# Nanobody design against the ribonuclease P protein component

The target was the protein component of ribonuclease P from Bacillota.

Target sequence: MEKSKKVQTLKENHLFSRLYSRGKSVSSKTVAVYSMKNYAADGTRVGITVSKSRGNAVVRNRTKRKLREAYRALHPFVKENFLIVIVARQACVSASVADITEDLYNLLQKAALLKNRT

Starting nanobody, numbered sequentially rather than by an antibody scheme: QVQLQESGGGLVQPGGSLRLSCAASGFTLSTYSRRWYRQAPGEEREFVAFILLEINVTNYADSVKGRFTISRDNGKNTLYLQMNSLKPEDTAVYFCVASLSSYTYSWGQGTQVTVSS

Structure prediction before any mutation:
């Protein structure tokens, strides 16, 4: 019996920097994913980055919302105890939640971040 | 080559229901997702519904949310769209779409749905 878990956010700037410089990276048309093991073992923590080059605040906030929706749908299937950053690429701005969800699912699988299937 | 064939379209009164089917056949059926799109005359194709086959994660256009349900059989060969509480604005040709790999898609020929008194 699987229990639902709340998505824990990644807040620390130094962890974002560490993920960008040392983390495993995979990318798709709409998003890129950086990941590494969370040795603190306090769950999986997820950060979302939408750079200022993606647009104004309205565009960036909408893009962030789409990414959060896509990740929330996949969260129950994601392995515990990883640090993950999801980065919006330019194509993410015009992408639907369905497009982003499919790209994100493929990247999480490619990065070996999905729980084993039965 | 994957081939997709839609069926189940027809004429229905407002408030009625239809169940569309999409049979997949072909050389390779390894796929991540299935989608339904629709196109009314003179309009661009419009997203309707999405499903990730391996984990049954779904997403719907706001205009159909709560009324339409995407599903598939256990064998992964047939995709369904259950359409309830149909409205005249749902009138369109409905297409099923299979994602064969990243950014490679196969489209069906479409099936007409007409919602009219």
């Amino acid at each position: 019996m699987e229990k639902s878990k709340k998505v824990q956010t990644l807040k620390e700037n130094h962890l974002f920097s560490r993920l960008y410089s040392r983390g495993k990276s995979v990318s798709s048309k709409t998003v890129a994913v950086y990941s590494m093991k969370n040795y603190a073992a306090d769950g999986t923590r997820v950060g979302i980055t939408v750079s200022k080059s993606r647009g104004n605040a309205v565009v960036r906030n909408r893009t962030k919302r789409k990414l959060r929706e896509a990740y929330r749908a996949l969260h129950p299937f994601v392995k515990e105890n990883f640090l993950i950053v999801i980065v919006a690429r330019q194509a993410c701005v015009s992408a639907s939640v369905a497009d982003i969800t499919e790209d994100l699912y493929n990247l999480l699988q490619k990065a070996a971040l999905l729980k084993n299937r039965t | 080559q994957v081939q997709l064939q839609e069926s189940g379209g027809g004429l229905v009164q407002p408030g009625g229901s239809l169940r569309l089917s999409c049979a997949a056949s072909g050389f390779t059926l390894s796929t991540y997702s299935r989608r339904w799109y629709r196109q009314a005359p003179g309009e661009e194709r419009e997203f309707v519904a999405f499903i990730l086959l391996e984990i049954n994660v779904t997403n719907y256009a706001d205009s159909v949310k709560g009324r339409f349900t995407i599903s598939r059989d256990n064998g992964k060969n047939t995709l369904y769209l259950q359409m309830n509480s149909l409205k005249p604005e749902d009138t369109a040709v409905y297409f099923c779409v299979a994602s064969l790999s990243s950014y490679t898609y196969s489209w069906g020929q479409g099936t007409q749905v007409t919602v009219s008194s």

All structures and outcomes here were computed predictions, untested by experiment.

## The CDR2 and CDR3 contacts

The first step was Ile55Leu/Tyr105Arg. The binder's Ile55, in CDR2, lay against target Phe77 and Tyr105, while its own Tyr105, in CDR3, only grazed target Glu102. In simulations of the complex, the variant was predicted to bind more favorably than the starting design and became the running best. Leu55 kept both aromatic contacts and reached target Arg117, and Arg105 formed a salt bridge with target Asp99, although binder Tyr103 lost its contacts with target Asp103. A positive charge plausibly suited this acidic patch, but the two mutations shared the credit.

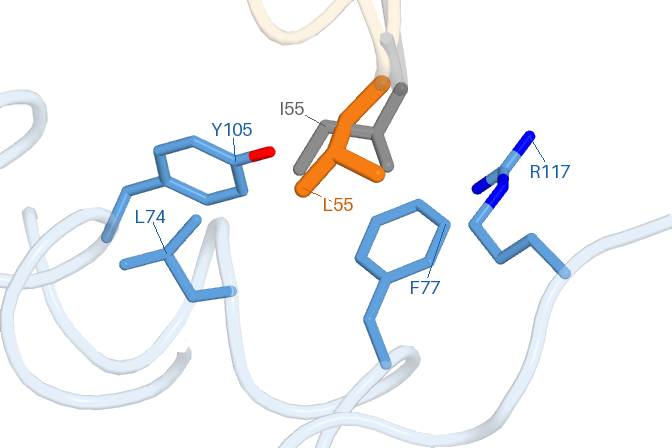
Ile55Leu near target Leu74, Phe77, Tyr105 and Arg117, with the old side chain gray, the new one orange and target residues blue. Each close-up shows one of several predicted models, with close polar atoms joined by dashes; the discussion ignores those that don't recur across predictions.

Next came Arg35Lys/Asn59Lys. In CDR1, Arg35 made salt bridges with target Asp99 and Glu102; in CDR2, Asn59 hydrogen-bonded to target Glu69 and rested on Val97. With these mutations, predicted binding went down sharply. Lys35 kept both bridges and Lys59 added one to Glu69, so the contacts did not explain the loss. Lysine may have been a poor substitute for arginine, whose broad guanidinium group can hydrogen-bond in several directions.

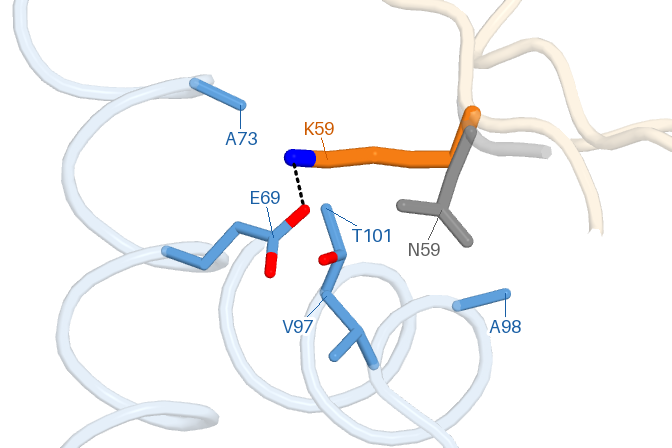
Asn59Lys near target Glu69, Val97 and Ala98.

Leu55Ile/Ser99Lys restored the original residue beside target Phe77, Tyr105 and Arg117, and replaced a CDR3 serine that hydrogen-bonded to target Glu102. The computed result was a large loss relative to the running best. Ile55 touched the same three residues, and Lys99 formed salt bridges with target Asp99 and Glu102. The long lysine may have crowded a site already served by binder Arg35 and Arg105, though the reversion could also have contributed.

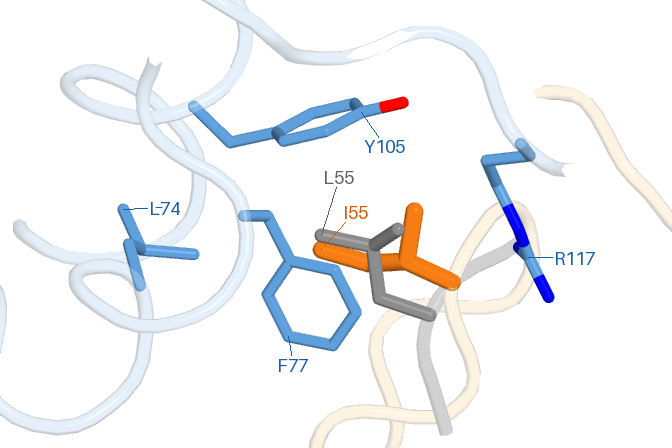
Leu55Ile near target Phe77, Tyr105 and Arg117.

Asn59Ser/Tyr103Asp altered the asparagine that met target Glu69 and Val97, and a CDR3 tyrosine lying against target Lys29. Relative to the running best, modelled binding deteriorated. Ser59 only brushed target Val97 and Ala98, and the binder's new Asp103 found no lasting partner. Both shorter side chains gave up contacts, and either could have accounted for the decline.

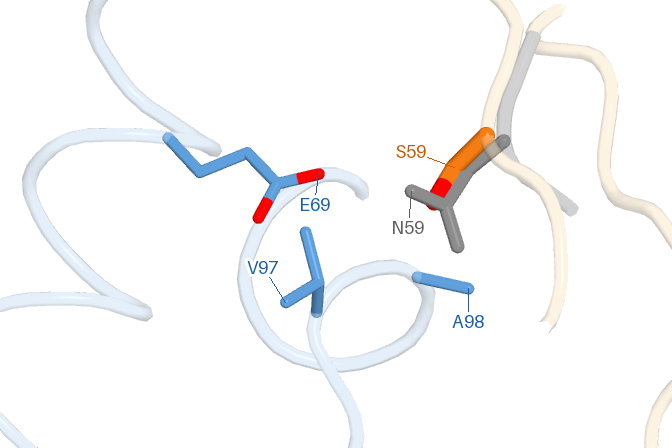
Asn59Ser near target Glu69, Val97 and Ala98.

In Phe50Tyr/Ser99Val, the residues replaced were a CDR2 phenylalanine covering target Ala98, Thr101 and Glu102, and the serine bonded to Glu102. The change was predicted to be strongly destabilizing for binding. Tyr50 retained only Ala98 and Thr101, while Val99 hardly reached Glu102 and had no hydroxyl to offer it. The likely costs were a lost hydrogen bond and a polar group added to a close-fitting ring, in unknown proportion.

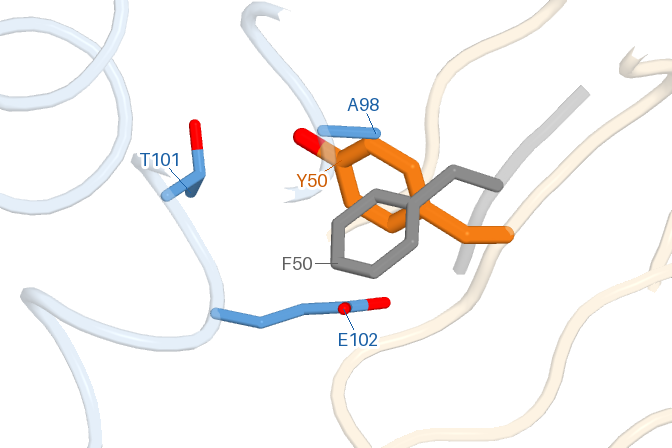
Phe50Tyr near target Ala98, Thr101 and Glu102.

## Loop positions around the contact surface

Asn56Gly/Thr104Val changed one residue in CDR2 and one in CDR3, neither in regular contact with the target. In simulations, this variant was predicted to bind more favorably than the running best, and both mutations were carried forward. The new residues made no lasting contact either, so any explanation was indirect. Glycine tolerates backbone angles that strain other residues and might have eased the CDR2 turn, but its effect was not separated from the valine's.

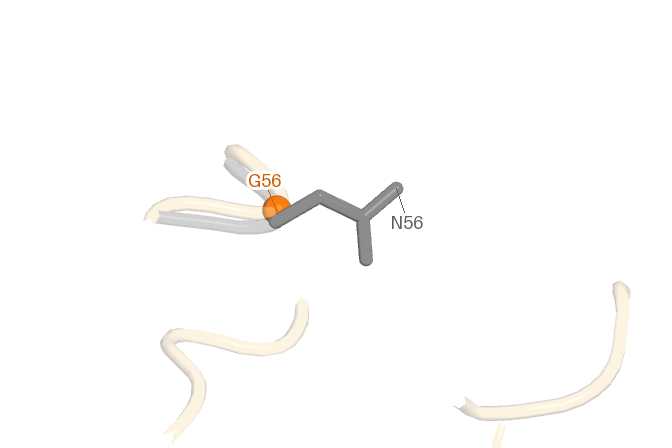
Asn56Gly, with no target residue close enough to be drawn.

Tyr32Val replaced a CDR1 ring that leaned on target Asn106. With this single mutation, predicted binding went up, giving a new running best. Val32 sat against target Glu102 instead, while CDR3 lost hydrogen bonds from Ser102 to target Asp103 and from Tyr103 to the backbone of target Lys29. A compact side chain probably fitted better against this helix, enough to outweigh those bonds.

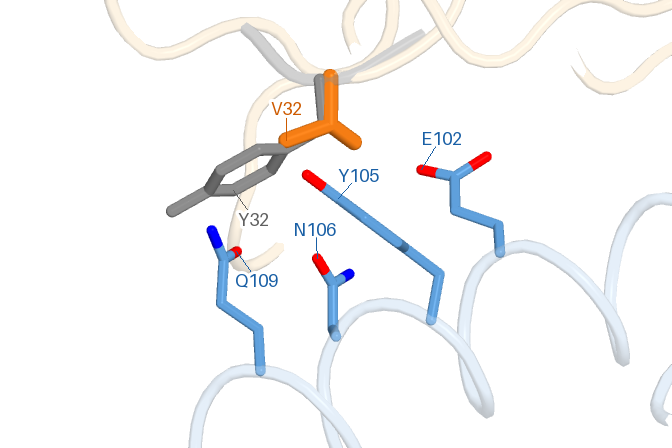
Tyr32Val near target Glu102, Tyr105 and Asn106.

The following step, Val32Leu/Leu55Trp, enlarged the valine touching target Glu102 and the leucine touching target Phe77 and Tyr105. The result was a large computed loss against the running best. Leu32 made only glancing contact with target Glu102, Tyr105 and Asn106, whereas Trp55 kept its aromatic neighbors and added target Arg117. Extra bulk at either site may have spoiled the fit.

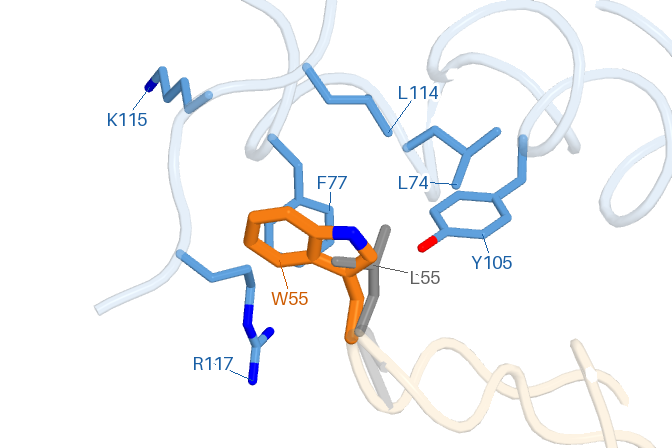
Leu55Trp near target Phe77, Tyr105 and Arg117.

Leu100Ala trimmed a CDR3 side chain that had no persistent partner on the target. Modelled binding remained about the same, and the running best kept its leucine. Ala100 also stayed clear of the target, although binder Ser102 regained its hydrogen bond to target Asp103. The leucine apparently contributed little to the interface.

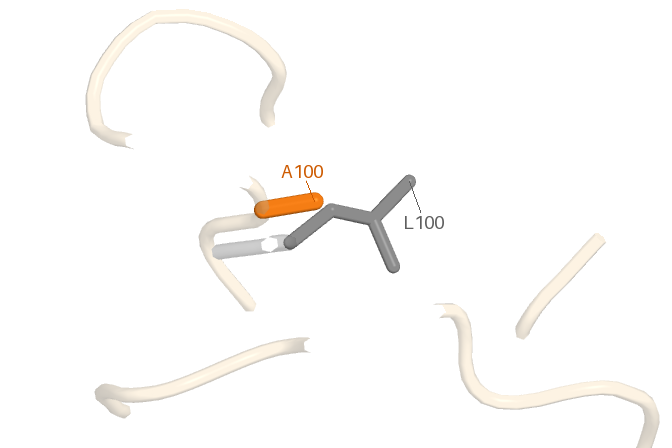
Leu100Ala, with no target residue within drawing range.

## The face opposite target Ala98, Glu102 and Tyr105

Ser33Arg/Phe50Ala replaced a CDR1 serine hydrogen-bonded to target Glu102 and the ring spanning target Ala98, Thr101 and Glu102. The prediction was a severe destabilization of binding. The variant could not be placed reliably on the target, so no new contacts could be read. Removing the ring probably left a gap, and arginine may have been too long for the serine's place.

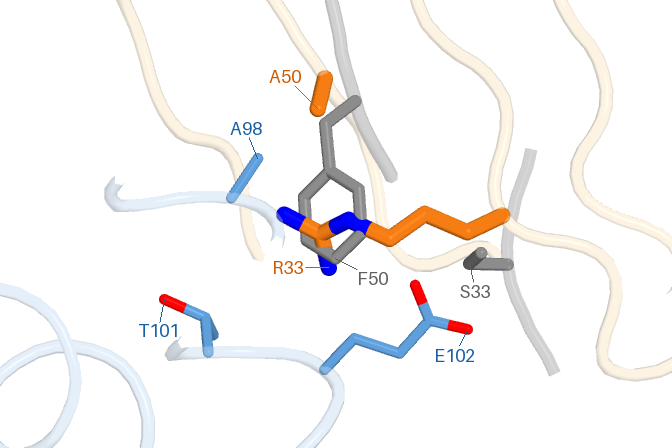
Ser33Arg/Phe50Ala near target Ala98, Thr101 and Glu102.

Phe50Ile/Leu100Phe exchanged that same ring over target Ala98, Thr101 and Glu102 for a branched side chain, and enlarged the non-contacting CDR3 leucine. The simulated variant was expected to bind far less favorably than the running best. Ile50 reached only Ala98, and Phe100 stayed off the target; a new salt bridge from binder Lys65 to target Glu69 did not compensate. Lost coverage at position 50 was the likelier cause, though an effect of Phe100 on its loop was possible.

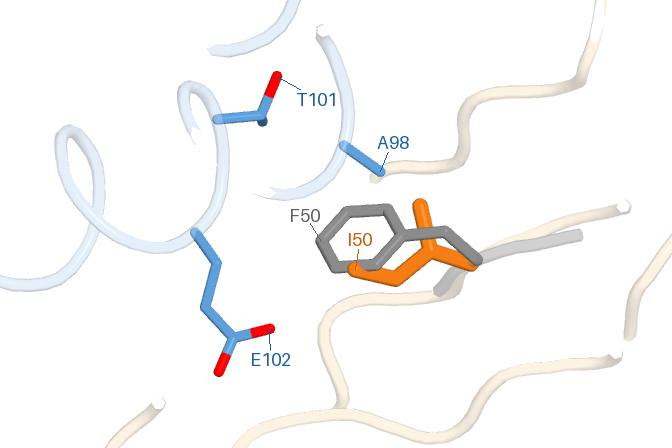
Phe50Ile near target Ala98, Thr101 and Glu102.

Val32Phe put a ring where valine had rested against target Glu102. With this mutation, predicted binding went down. Phe32 touched target Glu102, Tyr105 and Asn106, but binder Glu54 lost its salt bridge to target Arg117. As with tyrosine and leucine here, the larger side chain may have hindered close seating, even while touching more residues.

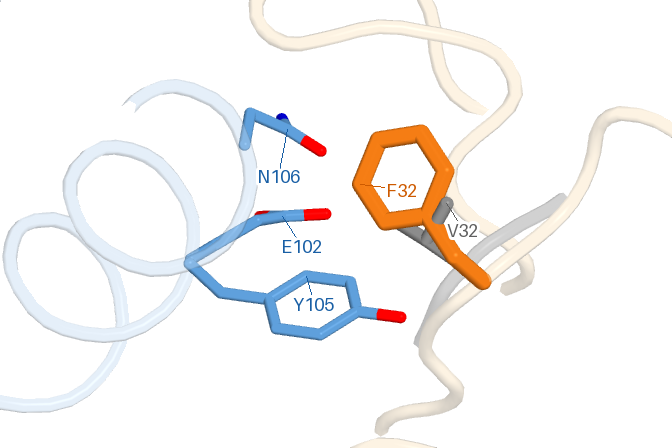
Val32Phe near target Glu102, Tyr105 and Asn106.

Ser33Ala/Glu54Gln removed the hydroxyl bonded to target Glu102 and the CDR2 charge paired with target Arg117. The computed result was approximate parity with the running best, which was retained. Ala33 still nestled against Glu102, Gln54 just skimmed target Tyr105, and binder Val57 drew away from target Ala73 and Phe77. Binder Ser102 gained a hydrogen bond to target Asp103. Unless the effects offset each other, neither the hydroxyl nor the salt bridge seemed essential.

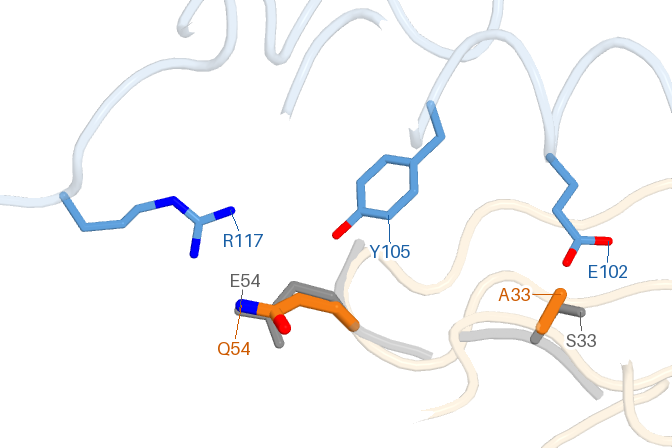
Ser33Ala/Glu54Gln near target Glu102, Tyr105 and Arg117.

Ser33Lys/Leu52Tyr enlarged both the serine at target Glu102 and a CDR2 leucine lying against target Tyr105. Relative to the running best, modelled binding deteriorated greatly, and no dependable arrangement of the complex emerged. Together with the arginine and alanine variants, this suggested that position 33 needed to be small, however attractive a positive charge beside Glu102 looked. Tyr52 may also have crowded the site.

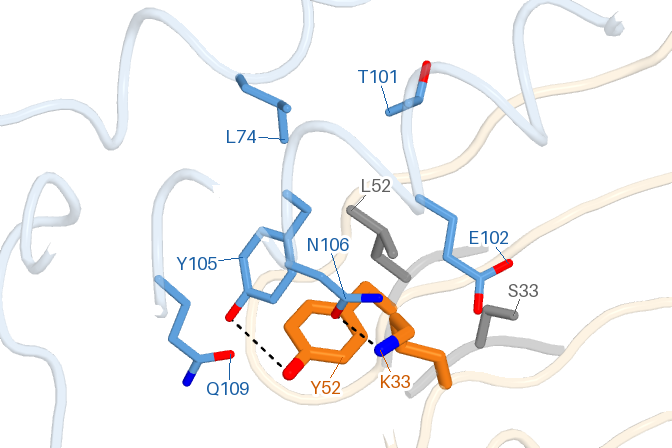
Ser33Lys/Leu52Tyr near target Thr101, Glu102 and Tyr105.

## The acidic pair and its surroundings

Arg35Gln/Phe50Glu replaced the arginine bridging target Asp99 and Glu102, along with the ring over target Ala98, Thr101 and Glu102. The pair was predicted to be highly destabilizing for binding, and the position of the binder became uncertain. Losing a positive charge while adding a negative one beside two target carboxylates probably turned attraction into repulsion.

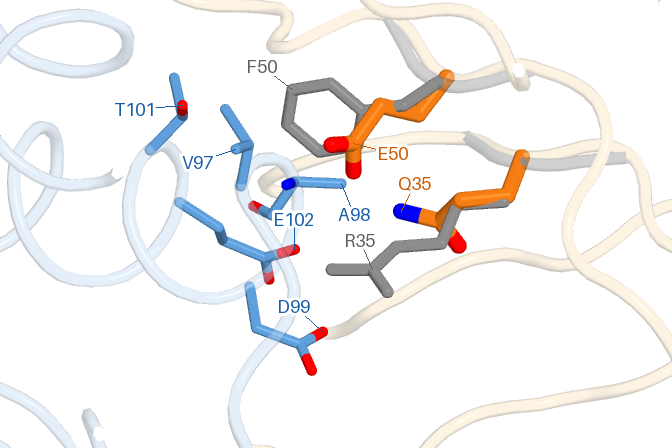
Arg35Gln/Phe50Glu, laid onto the earlier design's pose, near target Ala98, Asp99, Thr101 and Glu102.

Arg35Gln was then made alone, again altering the partner of target Asp99 and Glu102. In simulations, the variant was predicted to bind much less favorably than the running best. Gln35 made only faint contact with Glu102, both salt bridges disappeared, and binder Glu54 also lost its bridge to target Arg117. This isolated Arg35 as a key residue: a shorter, neutral amide apparently could not hold the acidic pair.

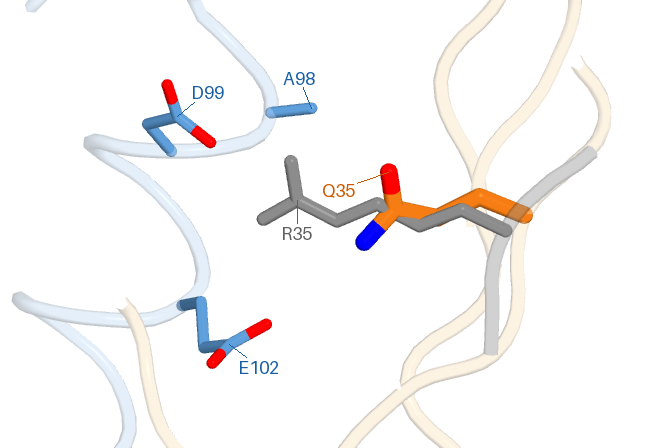
Arg35Gln near target Ala98, Asp99 and Glu102.

Leu55Phe/Asn59Lys changed the leucine against target Phe77 and Tyr105, and the asparagine resting on target Val97. With these mutations, predicted binding fell. Phe55 extended to target Leu114 and Arg117, and Lys59 gained a salt bridge and a backbone hydrogen bond with target Glu69. However, the binder's Glu54 traded its bridge to Arg117 for contacts with target Tyr105, and its Val57 left Phe77. The larger residues may have displaced CDR2, although neither was tested alone.

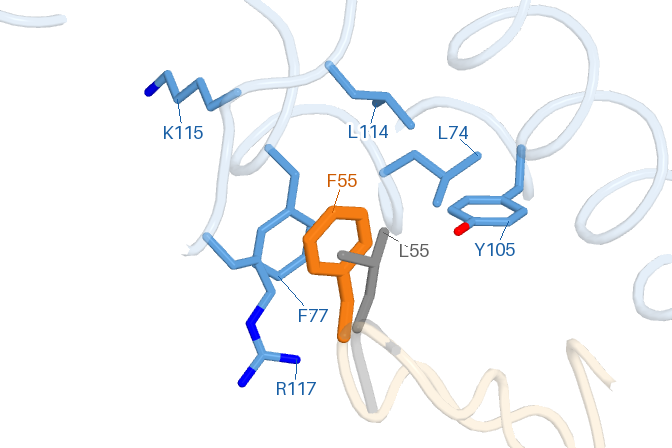
Leu55Phe near target Phe77, Tyr105, Leu114 and Arg117.

Val32Tyr/Ser101Gly restored the original tyrosine in place of the valine at target Glu102, and changed a CDR3 serine with no regular target contact. The computed result was a loss relative to the running best. Tyr32 hydrogen-bonded to target Asn106, and Gly101 only grazed target Glu102. This agreed with the apparent preference for a compact residue at position 32, though glycine might also have loosened CDR3.

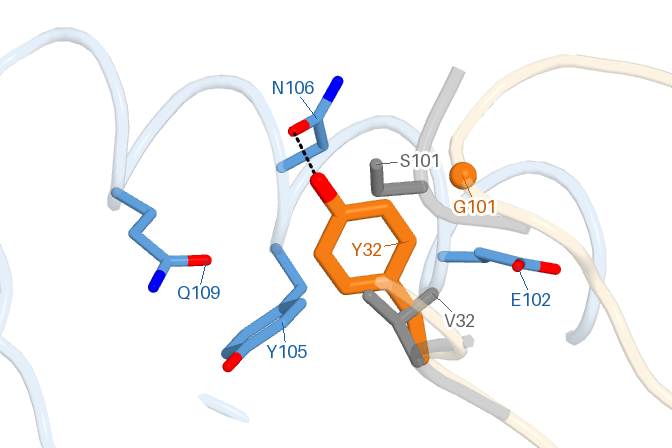
Val32Tyr/Ser101Gly near target Glu102, Tyr105 and Asn106.

Arg35Val/Leu52Ile replaced the arginine paired with target Asp99 and Glu102, and the leucine against target Tyr105. Modelled binding deteriorated steeply, with no trustworthy placement of the binder. Valine had neither the charge nor the reach of arginine, which could have explained the loss by itself, so little could be concluded about Ile52.

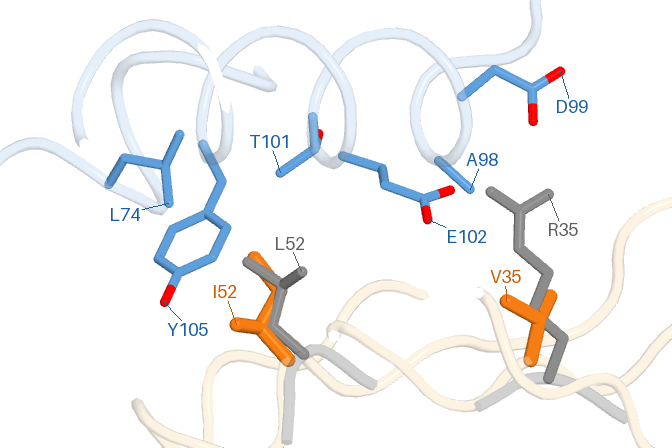
Arg35Val/Leu52Ile near target Asp99, Glu102 and Tyr105.

## What the target asked of a binder

The best design overall carried Tyr32Val/Ile55Leu/Asn56Gly/Thr104Val/Tyr105Arg. It was predicted to bind far better than the starting nanobody, with a confidently modelled interface.

Final sequence: QVQLQESGGGLVQPGGSLRLSCAASGFTLSTVSRRWYRQAPGEEREFVAFILLELGVTNYADSVKGRFTISRDNGKNTLYLQMNSLKPEDTAVYFCVASLSSYVRSWGQGTQVTVSS

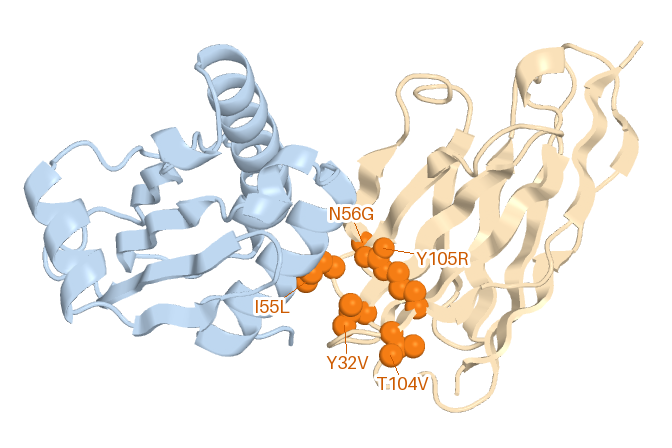
The whole final complex, with the target pale blue, the binder pale orange and side chains that differ from the start as orange spheres.

The predictions favored an interface built around target Asp99 and Glu102. Binder Arg35 bridged both, supported by Arg105 at Asp99 and by the small Ser33 and Ser99 at Glu102. Alanine appeared acceptable at position 33, and valine was preferred to larger residues at 32.

Beside this charged center, the predictions favored close hydrophobic contact. Binder Phe50 covered target Ala98, Thr101 and Glu102, with framework Phe47 also on Ala98. Every variant replacing Phe50 fared much worse, although each carried a second mutation. Medium-sized aliphatic residues suited the adjoining surface: binder Leu52 and Leu55 met target Tyr105, and Leu55 and Val57 met target Phe77. Binder Asn59 rested on target Val97, while the charge at position 54 and the leucine at 100 seemed dispensable.

The predictions argued against replacing Arg35 or Phe50 and against rings at position 32. On the weaker evidence of paired mutations, they also disfavored long basic side chains at 33, 59 and 99, and rings at 52 and 55. Added salt bridges and contacts often accompanied weaker predicted binding, so a side chain's fit appeared to matter more than how much of the target it touched.